# Editing a nanobody against integration host factor

Target, integration host factor from Collinsella: MVTIMTGDERRRALDRALEIRRQRSDIRQHLKTGALGIDGFLELADRNYQAAADMRVEYLIRSMPGYAKKRTQQLMKSLHISAGRRVRGLGHVQREGLIKALGGGCRE

Starting nanobody, numbered sequentially along its chain: QVQLQESGGGLVQAGGSLRLSCAASGNGYLVKSYGWYRQAPGKEREFVAGIRSGRTYYADSVKGRFTISRDNAKNTVYLQMNSLKPEDTAVYYCAARLFVGSQTYWGQGTQVTVSS

Predicted complex (target, then binder):
Amino acid sequence: MVTIMTGDERRRALDRALEIRRQRSDIRQHLKTGALGIDGFLELADRNYQAAADMRVEYLIRSMPGYAKKRTQQLMKSLHISAGRRVRGLGHVQREGLIKALGGGCRE
Amino acid sequence: QVQLQESGGGLVQAGGSLRLSCAASGNGYLVKSYGWYRQAPGKEREFVAGIRSGRTYYADSVKGRFTISRDNAKNTVYLQMNSLKPEDTAVYYCAARLFVGSQTYWGQGTQVTVSS
Repeated sequence: MVTIMTGDERRRALDRALEIRRQRSDIRQHLKTGALGIDGFLELADRNYQAAADMRVEYLIRSMPGYAKKRTQQLMKSLHISAGRRVRGLGHVQREGLIKALGGGCRE
Repeated sequence: QVQLQESGGGLVQAGGSLRLSCAASGNGYLVKSYGWYRQAPGKEREFVAGIRSGRTYYADSVKGRFTISRDNAKNTVYLQMNSLKPEDTAVYYCAARLFVGSQTYWGQGTQVTVSS
């Protein structure tokens, strides 16, 4: 049984969820174009912004130029990052590894 | 795209305090840094205070009297101005830079007038 919400509460929750989806899609596009680098993304996540901090690490890496499924999985394996890991759950060593691999800012 | 709206300006006696606010609408979640600038009549716009990643920066003329802070949940930056002097009289502008692009976004400004 889920929590029963008023009509106004349900509308606000829906609006928030849609906004988070929009922000995440927007972030992914900026990562793909190189306009947002890994350093900037991690700074966003450190501010506990839900669109960034709750992003799965696999999704983040696949959003970067040059990282399709295979290369993404190879990077995650080499850094010992589980398939379901979220950005907020990265350890210090894993975080540094991602920064080195994805290169502070634009790759290419 | 962000839009910046300052508020909190006004007339205050020397020695008094004011708190300026600047709300970032639109893509405010992408704001990397905020700054406060001011421009007195006949003078160039000058840096007052800035904030990025928890670090704060101040012009020498306001250090110790002004405090910049930000509320990321509200996408708002503040400037607490204490021990105000007549030379602080100016239009105060909020500025923001985003994590993407190189554009600086500016507010319309708010007047601060300090009487002796």

All structures and binding outcomes here are computer predictions, not measurements.

## G28->A/K32->R/V100->L

Keep or toss G28->A/K32->R/V100->L?

Result: Toss; predicted binding worsens sharply.

In the starting binder, CDR1's G28 has no steady contact, K32 hydrogen-bonds through its backbone to target R47, and CDR3's V100 rests on target H30, A35 and L36. Each side chain grows and the mutant has no reliable pose, so the start remains the best design so far.

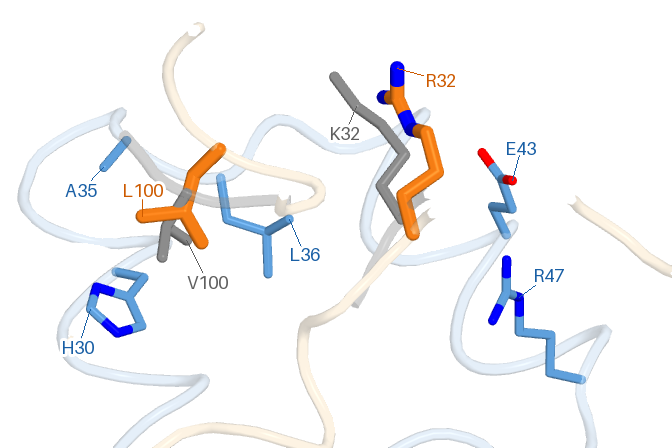
V100->L and K32->R near target H30, L36 and R47, with old side chains gray, new ones orange and target residues blue. Throughout, dashed lines are the polar contacts of just the one model drawn; the text counts only contacts that most of the models share.

## N27->Y/Y29->W/S53->G/F99->G

True or false: would N27->Y/Y29->W/S53->G/F99->G outperform the best design so far?

Result: False; it is predicted to bind far worse.

Binder F99 covers target L36, G40, E43, L44 and R47, while CDR2's S53 hydrogen-bonds to target E43. Glycines remove both side chains as CDR1 gains bulk, and either change may explain why no convincing complex emerges.

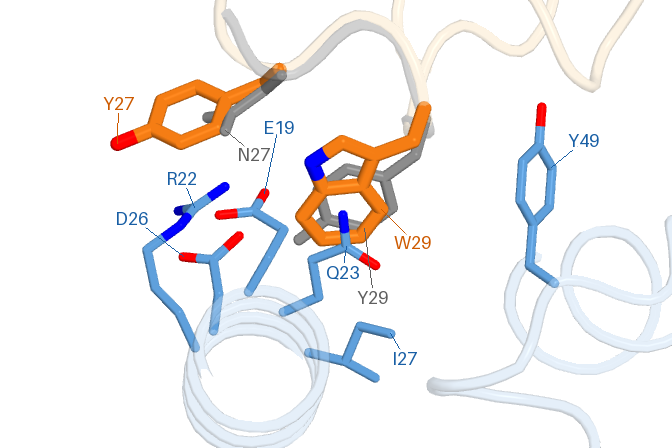
Y29->W and N27->Y, overlaid on the earlier pose near target Q23, D26 and Y49.

## Y29->S/L30->F/V31->L/S53->T

Should Y29->S/L30->F/V31->L/S53->T go into affinity maturation?

Result: No; it badly undermines predicted binding.

Binder Y29 lies against target Q23, I27 and Y49 and hydrogen-bonds to target D26. Serine offers little of that surface, and the other positions all grow. The mutant cannot be placed with confidence.

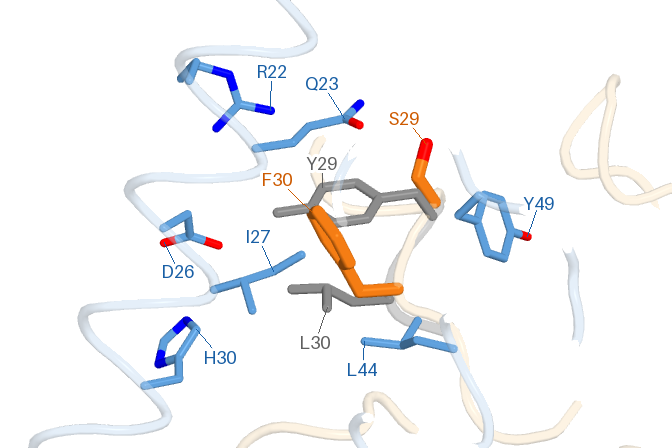
Y29->S and L30->F, overlaid on the earlier pose near target D26, I27 and L44.

## Y29->I/F99->Y/V100->L

Does Y29->I/F99->Y/V100->L raise, lower or preserve binding?

Result: It lowers predicted binding greatly.

Isoleucine gives up binder Y29's hydroxyl, but the CDR3 edits are mild, adding a hydroxyl and one carbon. The old contacts do not readily explain why the pose becomes uncertain.

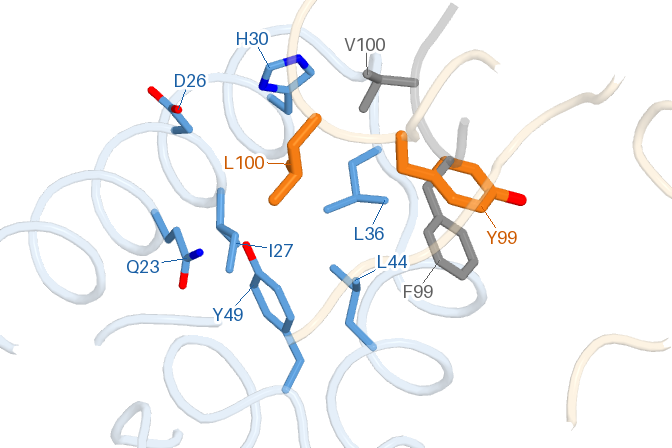
F99->Y and V100->L near target H30, L36 and L44.

## L30->F/S53->A/F99->P

Is the L30->F/S53->A/F99->P mutant better, worse or a tie?

Result: Far worse, by prediction.

Binder L30 only grazes target D26, H30 and L44. It grows, while alanine removes the hydroxyl facing target E43 and proline replaces the broad CDR3 ring. Proline also restricts the backbone, which may contribute to the lack of a dependable pose.

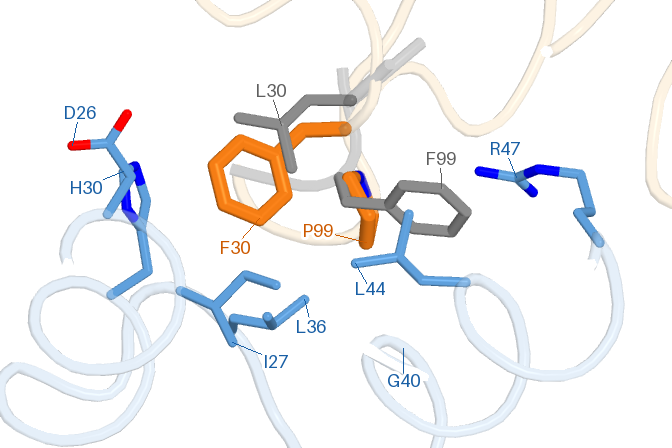
F99->P and L30->F near target H30, L36 and L44.

## K32->S/S53->A/F99->P

Would you keep or toss K32->S/S53->A/F99->P?

Result: Toss; modelled binding falls steeply.

Binder K32 bonds to target R47 through its backbone, which serine could also do in principle. The binding mode is again unresolved, casting suspicion on the S53->A/F99->P pair shared with the previous mutant.

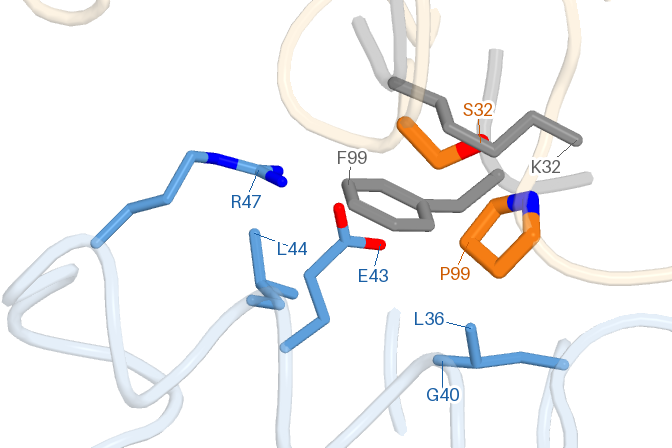
F99->P and K32->S near target E43, L44 and R47.

## Y29->N/K32->H/V100->I

True or false: would Y29->N/K32->H/V100->I beat the best design so far?

Result: False; it is expected to underperform.

The binder shifts. Its N29 makes a backbone hydrogen bond to target R47, H32 merely brushes target E43, and I100 sits on target D26, I27 and H30. Binder L30 gains target Y49, and G101 gains a backbone bond to target H30. These gains apparently fail to offset losing the Y29 ring and binder R52's salt bridge to target E43.

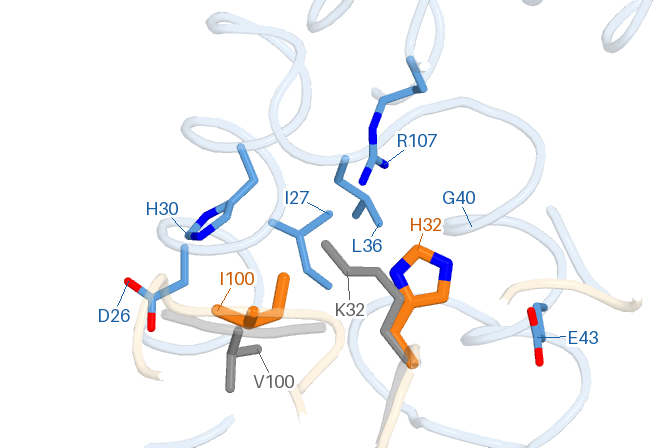
V100->I and K32->H near target I27, H30 and E43, with the old binder overlaid on the new pose.

## Y29->E/S53->E/F99->L

Does Y29->E/S53->E/F99->L belong in affinity maturation?

Result: No; predicted binding suffers heavily.

The binder's glutamates replace side chains that hydrogen-bond to acidic target residues, D26 and E43. Repulsion could explain the absence of a credible pose, though the smaller side chain at binder position 99 is not tested separately.

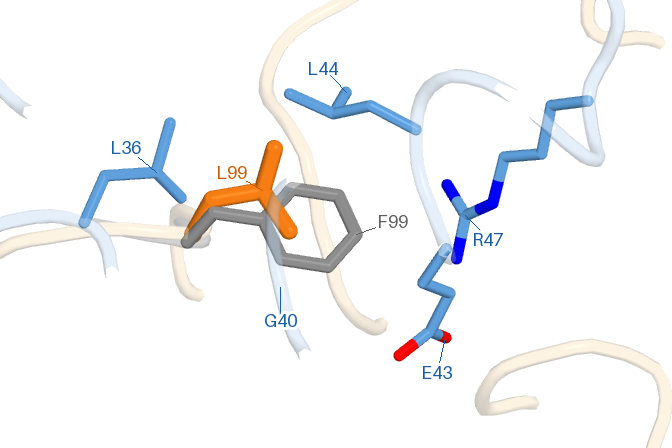
F99->L, overlaid on the earlier pose near target L36, E43 and L44.

## Y29->E/V31->Y/R52->K/V100->S

Will Y29->E/V31->Y/R52->K/V100->S raise, lower or preserve binding?

Result: It lowers computed binding sharply.

Lysine keeps binder R52's charge but shortens its reach toward target E43. Binder V31, backbone-bonded to target R47, becomes bulky, and positions 29 and 100 trade nonpolar surface for polar groups. Any of these might leave the complex as ill-defined as it is.

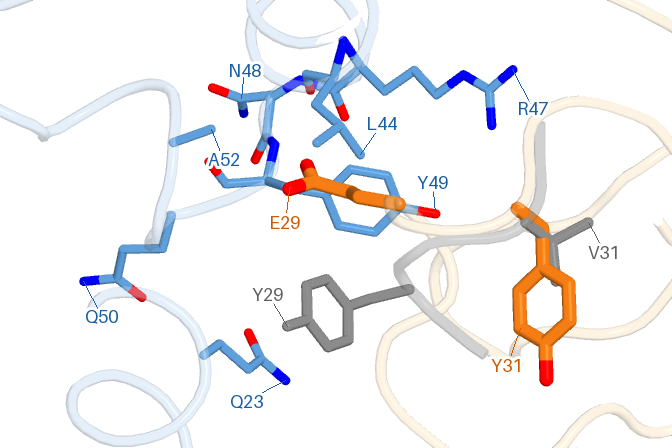
Y29->E and V31->Y, overlaid on the earlier pose near target Q23, R47 and Y49.

## Y29->F/V31->P/K32->R/S53->Y

Better, worse or tie for Y29->F/V31->P/K32->R/S53->Y?

Result: Much worse, as modelled.

Phenylalanine cannot make binder Y29's hydrogen bond to target D26. Proline lacks a backbone NH and may disturb the stretch that bonds to target R47, while tyrosine could crowd target E43. No clear pose is found.

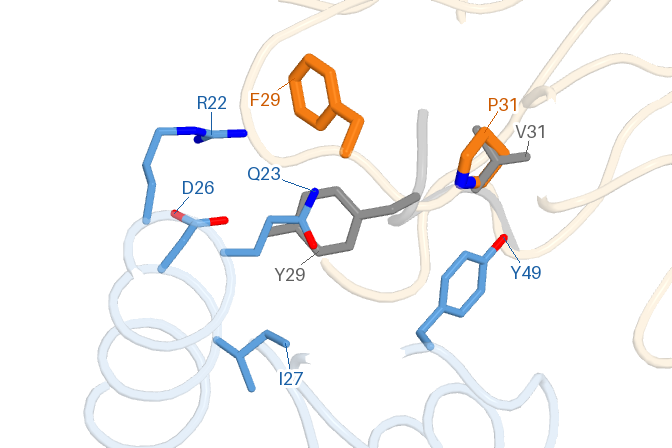
Y29->F and V31->P, overlaid on the earlier pose near target D26, I27 and Y49.

## N27->D/S53->A/F99->L

Keep or toss N27->D/S53->A/F99->L?

Result: Keep; predicted binding improves.

The contacts do not explain this gain. Binder N27 grazed target R22 and D26, and D27 now sits near the like charge of target D26. Binder A53 loses the hydrogen bond to target E43, L99 packs against only target E43 and L44, and K32 loses its backbone bond to target R47. All three edits carry forward in the new best design so far.

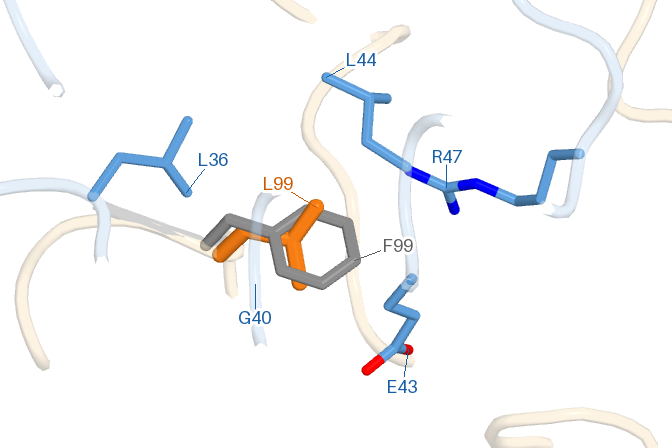
F99->L near target L36, E43 and L44.

## Y29->V/L30->Q/R52->K/L99->Y

True or false: would Y29->V/L30->Q/R52->K/L99->Y outperform the best design so far?

Result: False; it is predicted to fall far short.

Valine shrinks the binder's surface against target Q23 and I27, glutamine puts polarity near target L44, and lysine alters the salt bridge to target E43. Without a trustworthy pose, we cannot tell what the new CDR3 tyrosine contributes.

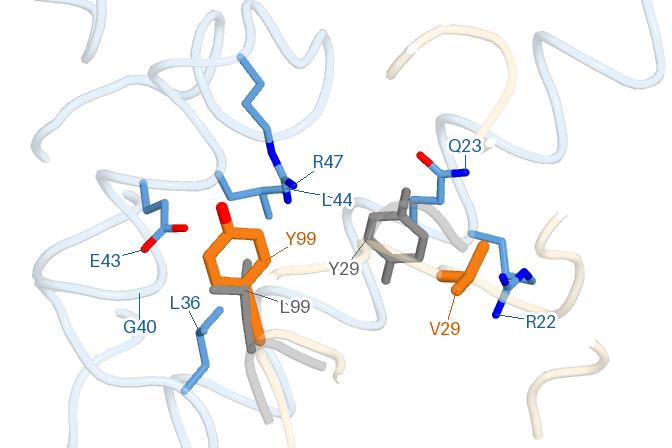
Y29->V and L99->Y, overlaid on the earlier pose near target Q23, E43 and L44.

## G26->R/D27->S/L30->F

Should G26->R/D27->S/L30->F enter affinity maturation?

Result: No; it weakens predicted binding.

Binder G26 had no stable contact, whereas R26 forms a salt bridge with target E19 and lies against the like-charged target R22. Binder S27 makes no lasting contact, and F30 packs against target I27, H30 and L44, more closely than leucine did. Added contacts are not enough here; repulsion from target R22 or losing the aspartate may outweigh them.

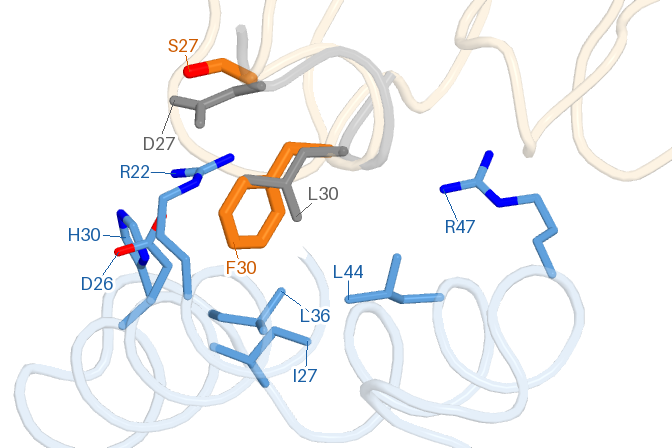
L30->F and D27->S near target D26, H30 and L44.

## G26->L/D27->Y/R52->K/L99->T

Does G26->L/D27->Y/R52->K/L99->T raise, lower or preserve binding?

Result: It lowers expected binding substantially.

CDR1 gains bulk and loses its aspartate, the binder's partner for target E43 shortens, and threonine offers target L44 less nonpolar surface than leucine. The pose is too uncertain to separate these effects.

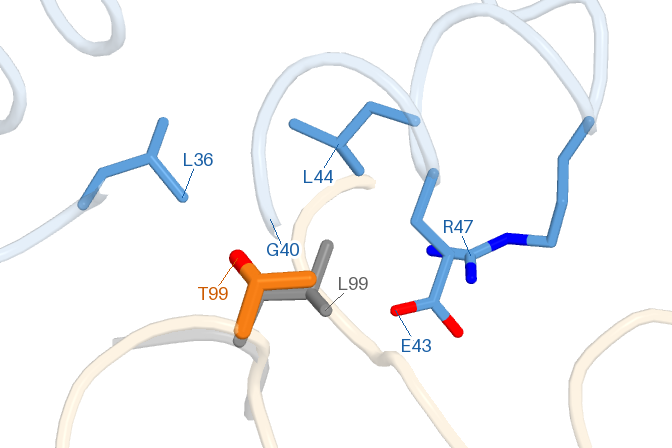
L99->T near target G40, E43 and L44.

## Y29->G/V31->I/L99->G

Is Y29->G/V31->I/L99->G better, worse or a tie?

Result: Far worse, in the prediction.

Glycines strip away the binder side chains that meet target Q23 and I27 on one side and target E43 and L44 on the other. Lost packing and looser loops plausibly explain why no firm pose appears.

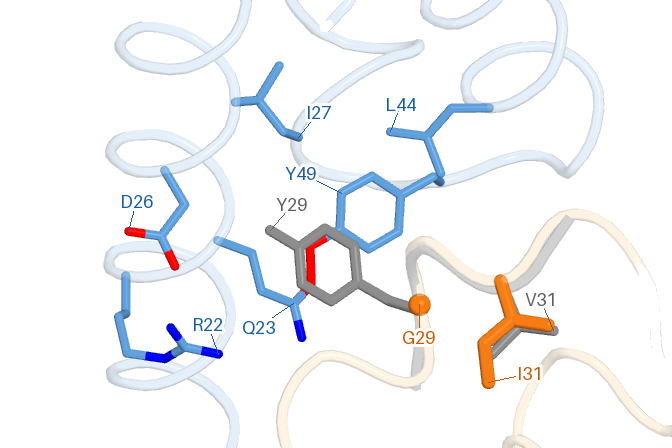
Y29->G and V31->I, overlaid on the earlier pose near target Q23, I27 and L44.

## Y29->F/R52->W/V100->I

Do we keep or toss Y29->F/R52->W/V100->I?

Result: Toss; modelled binding worsens.

The binder docks differently. Its position 29 moves from target Q23 and I27 to L36, G40 and E43, and its position 100 from target H30 and L36 to Y49. Binder W52 cannot form the salt bridge and only skims target D26. Small chemical edits cannot be read as local when the whole pose changes.

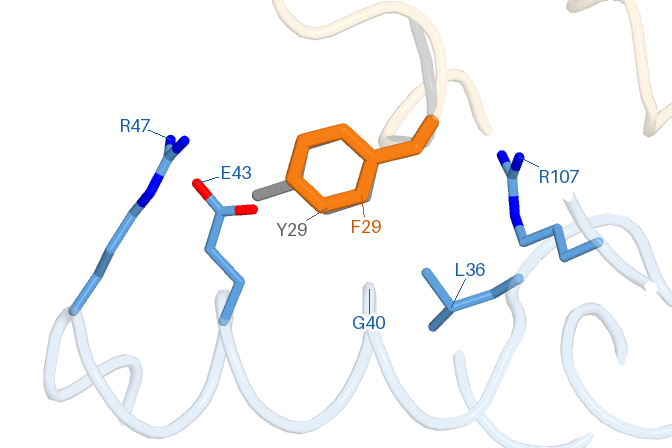
Y29->F near target L36, G40 and E43, with the old binder overlaid on the new pose.

## Y29->F/R52->T/A53->L/L99->F

True or false: would Y29->F/R52->T/A53->L/L99->F beat the best design so far?

Result: False; predicted binding is much weaker.

The original CDR3 ring returns, but CDR2 now offers the acidic target E43 an uncharged threonine and a greasy leucine. That mismatch may be why the binder finds no definite placement.

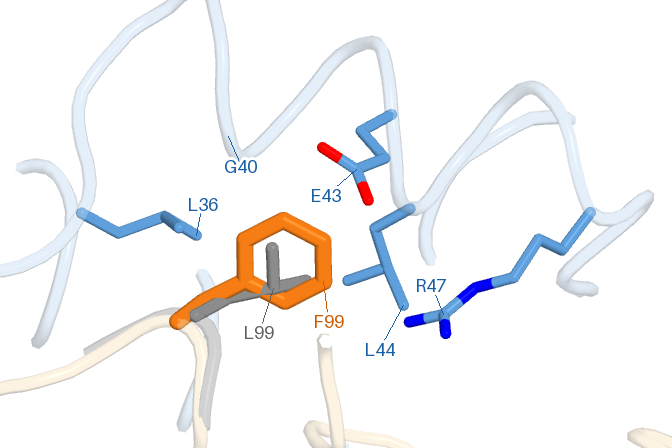
L99->F, overlaid on the earlier pose near target L36, E43 and L44.

## Y29->I/A53->S/L99->Y/V100->L

Should Y29->I/A53->S/L99->Y/V100->L go into affinity maturation?

Result: Yes; it boosts predicted binding, and all four edits carry forward.

The pose shifts. Binder Y99 covers target L36, G40, E43, L44 and R47 and hydrogen-bonds to E43 and R47, suiting a patch that mixes nonpolar and charged groups. Binder S53 regains its bond to target E43. Binder I29 moves onto target R47 and Y49, with a backbone bond to R47, while L100 rests on target I27 and H30.

Elsewhere, binder L30 settles on target L44 and Y49, and G101 bonds through its backbone to target H30. Binder R52 loses its salt bridge, and D27 leaves the like charge of target D26.

This mutant differs from the much weaker Y29->I/F99->Y/V100->L mutant only by N27->D. The aspartate therefore matters to the prediction in this setting, although its contacts do not show why.

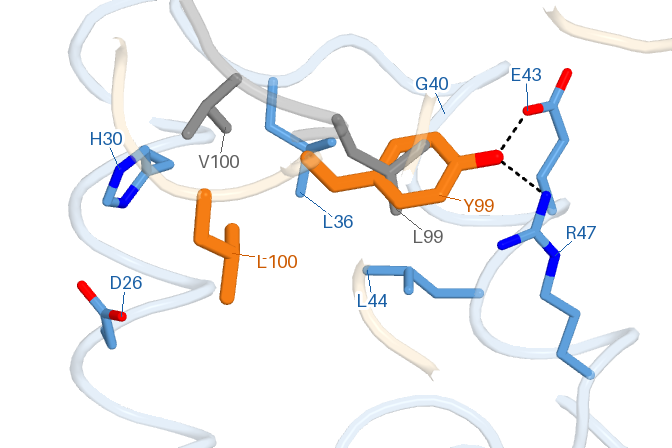
L99->Y and V100->L near target H30, E43, L44 and R47.

## What this target wants from a binder

The best design overall carries N27->D/Y29->I/F99->Y/V100->L. It is predicted to bind far better than the start, with moderate confidence in the interface.

Final sequence: QVQLQESGGGLVQAGGSLRLSCAASGDGILVKSYGWYRQAPGKEREFVAGIRSGRTYYADSVKGRFTISRDNAKNTVYLQMNSLKPEDTAVYYCAARLYLGSQTYWGQGTQVTVSS

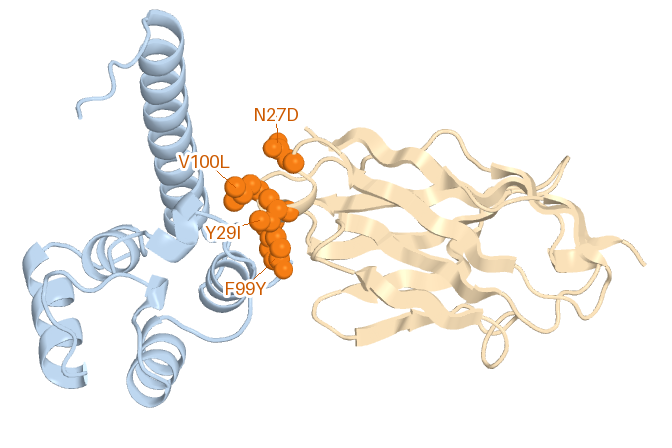
The final complex, with the target pale blue, the binder pale orange and side chains that differ from the start as orange spheres.

The predictions favor a binder that covers the target's helical surface around I27, H30, E43, L44 and R47 and reaches the loop residues L36 and Y49. In CDR3, that means tyrosine at 99, for both packing and hydrogen bonds, and leucine at 100, with G101's backbone meeting target H30. In CDR2, the small hydroxyl side chain of S53 suits target E43.

In CDR1, they favor aliphatic side chains at 29 to 31, with backbone bonds from 29 and 31 to target R47, and K32 bonding to the backbone of target E108. Keep this set together with aspartate at binder position 27, the only edit whose benefit is isolated.

The predictions argue against glycine or proline at binder position 99, and against glutamate at 29 or 53. Every mutant replacing binder R52 also fares worse, though the best design does without its salt bridge. These warnings all come from combined edits, so none convicts a single residue.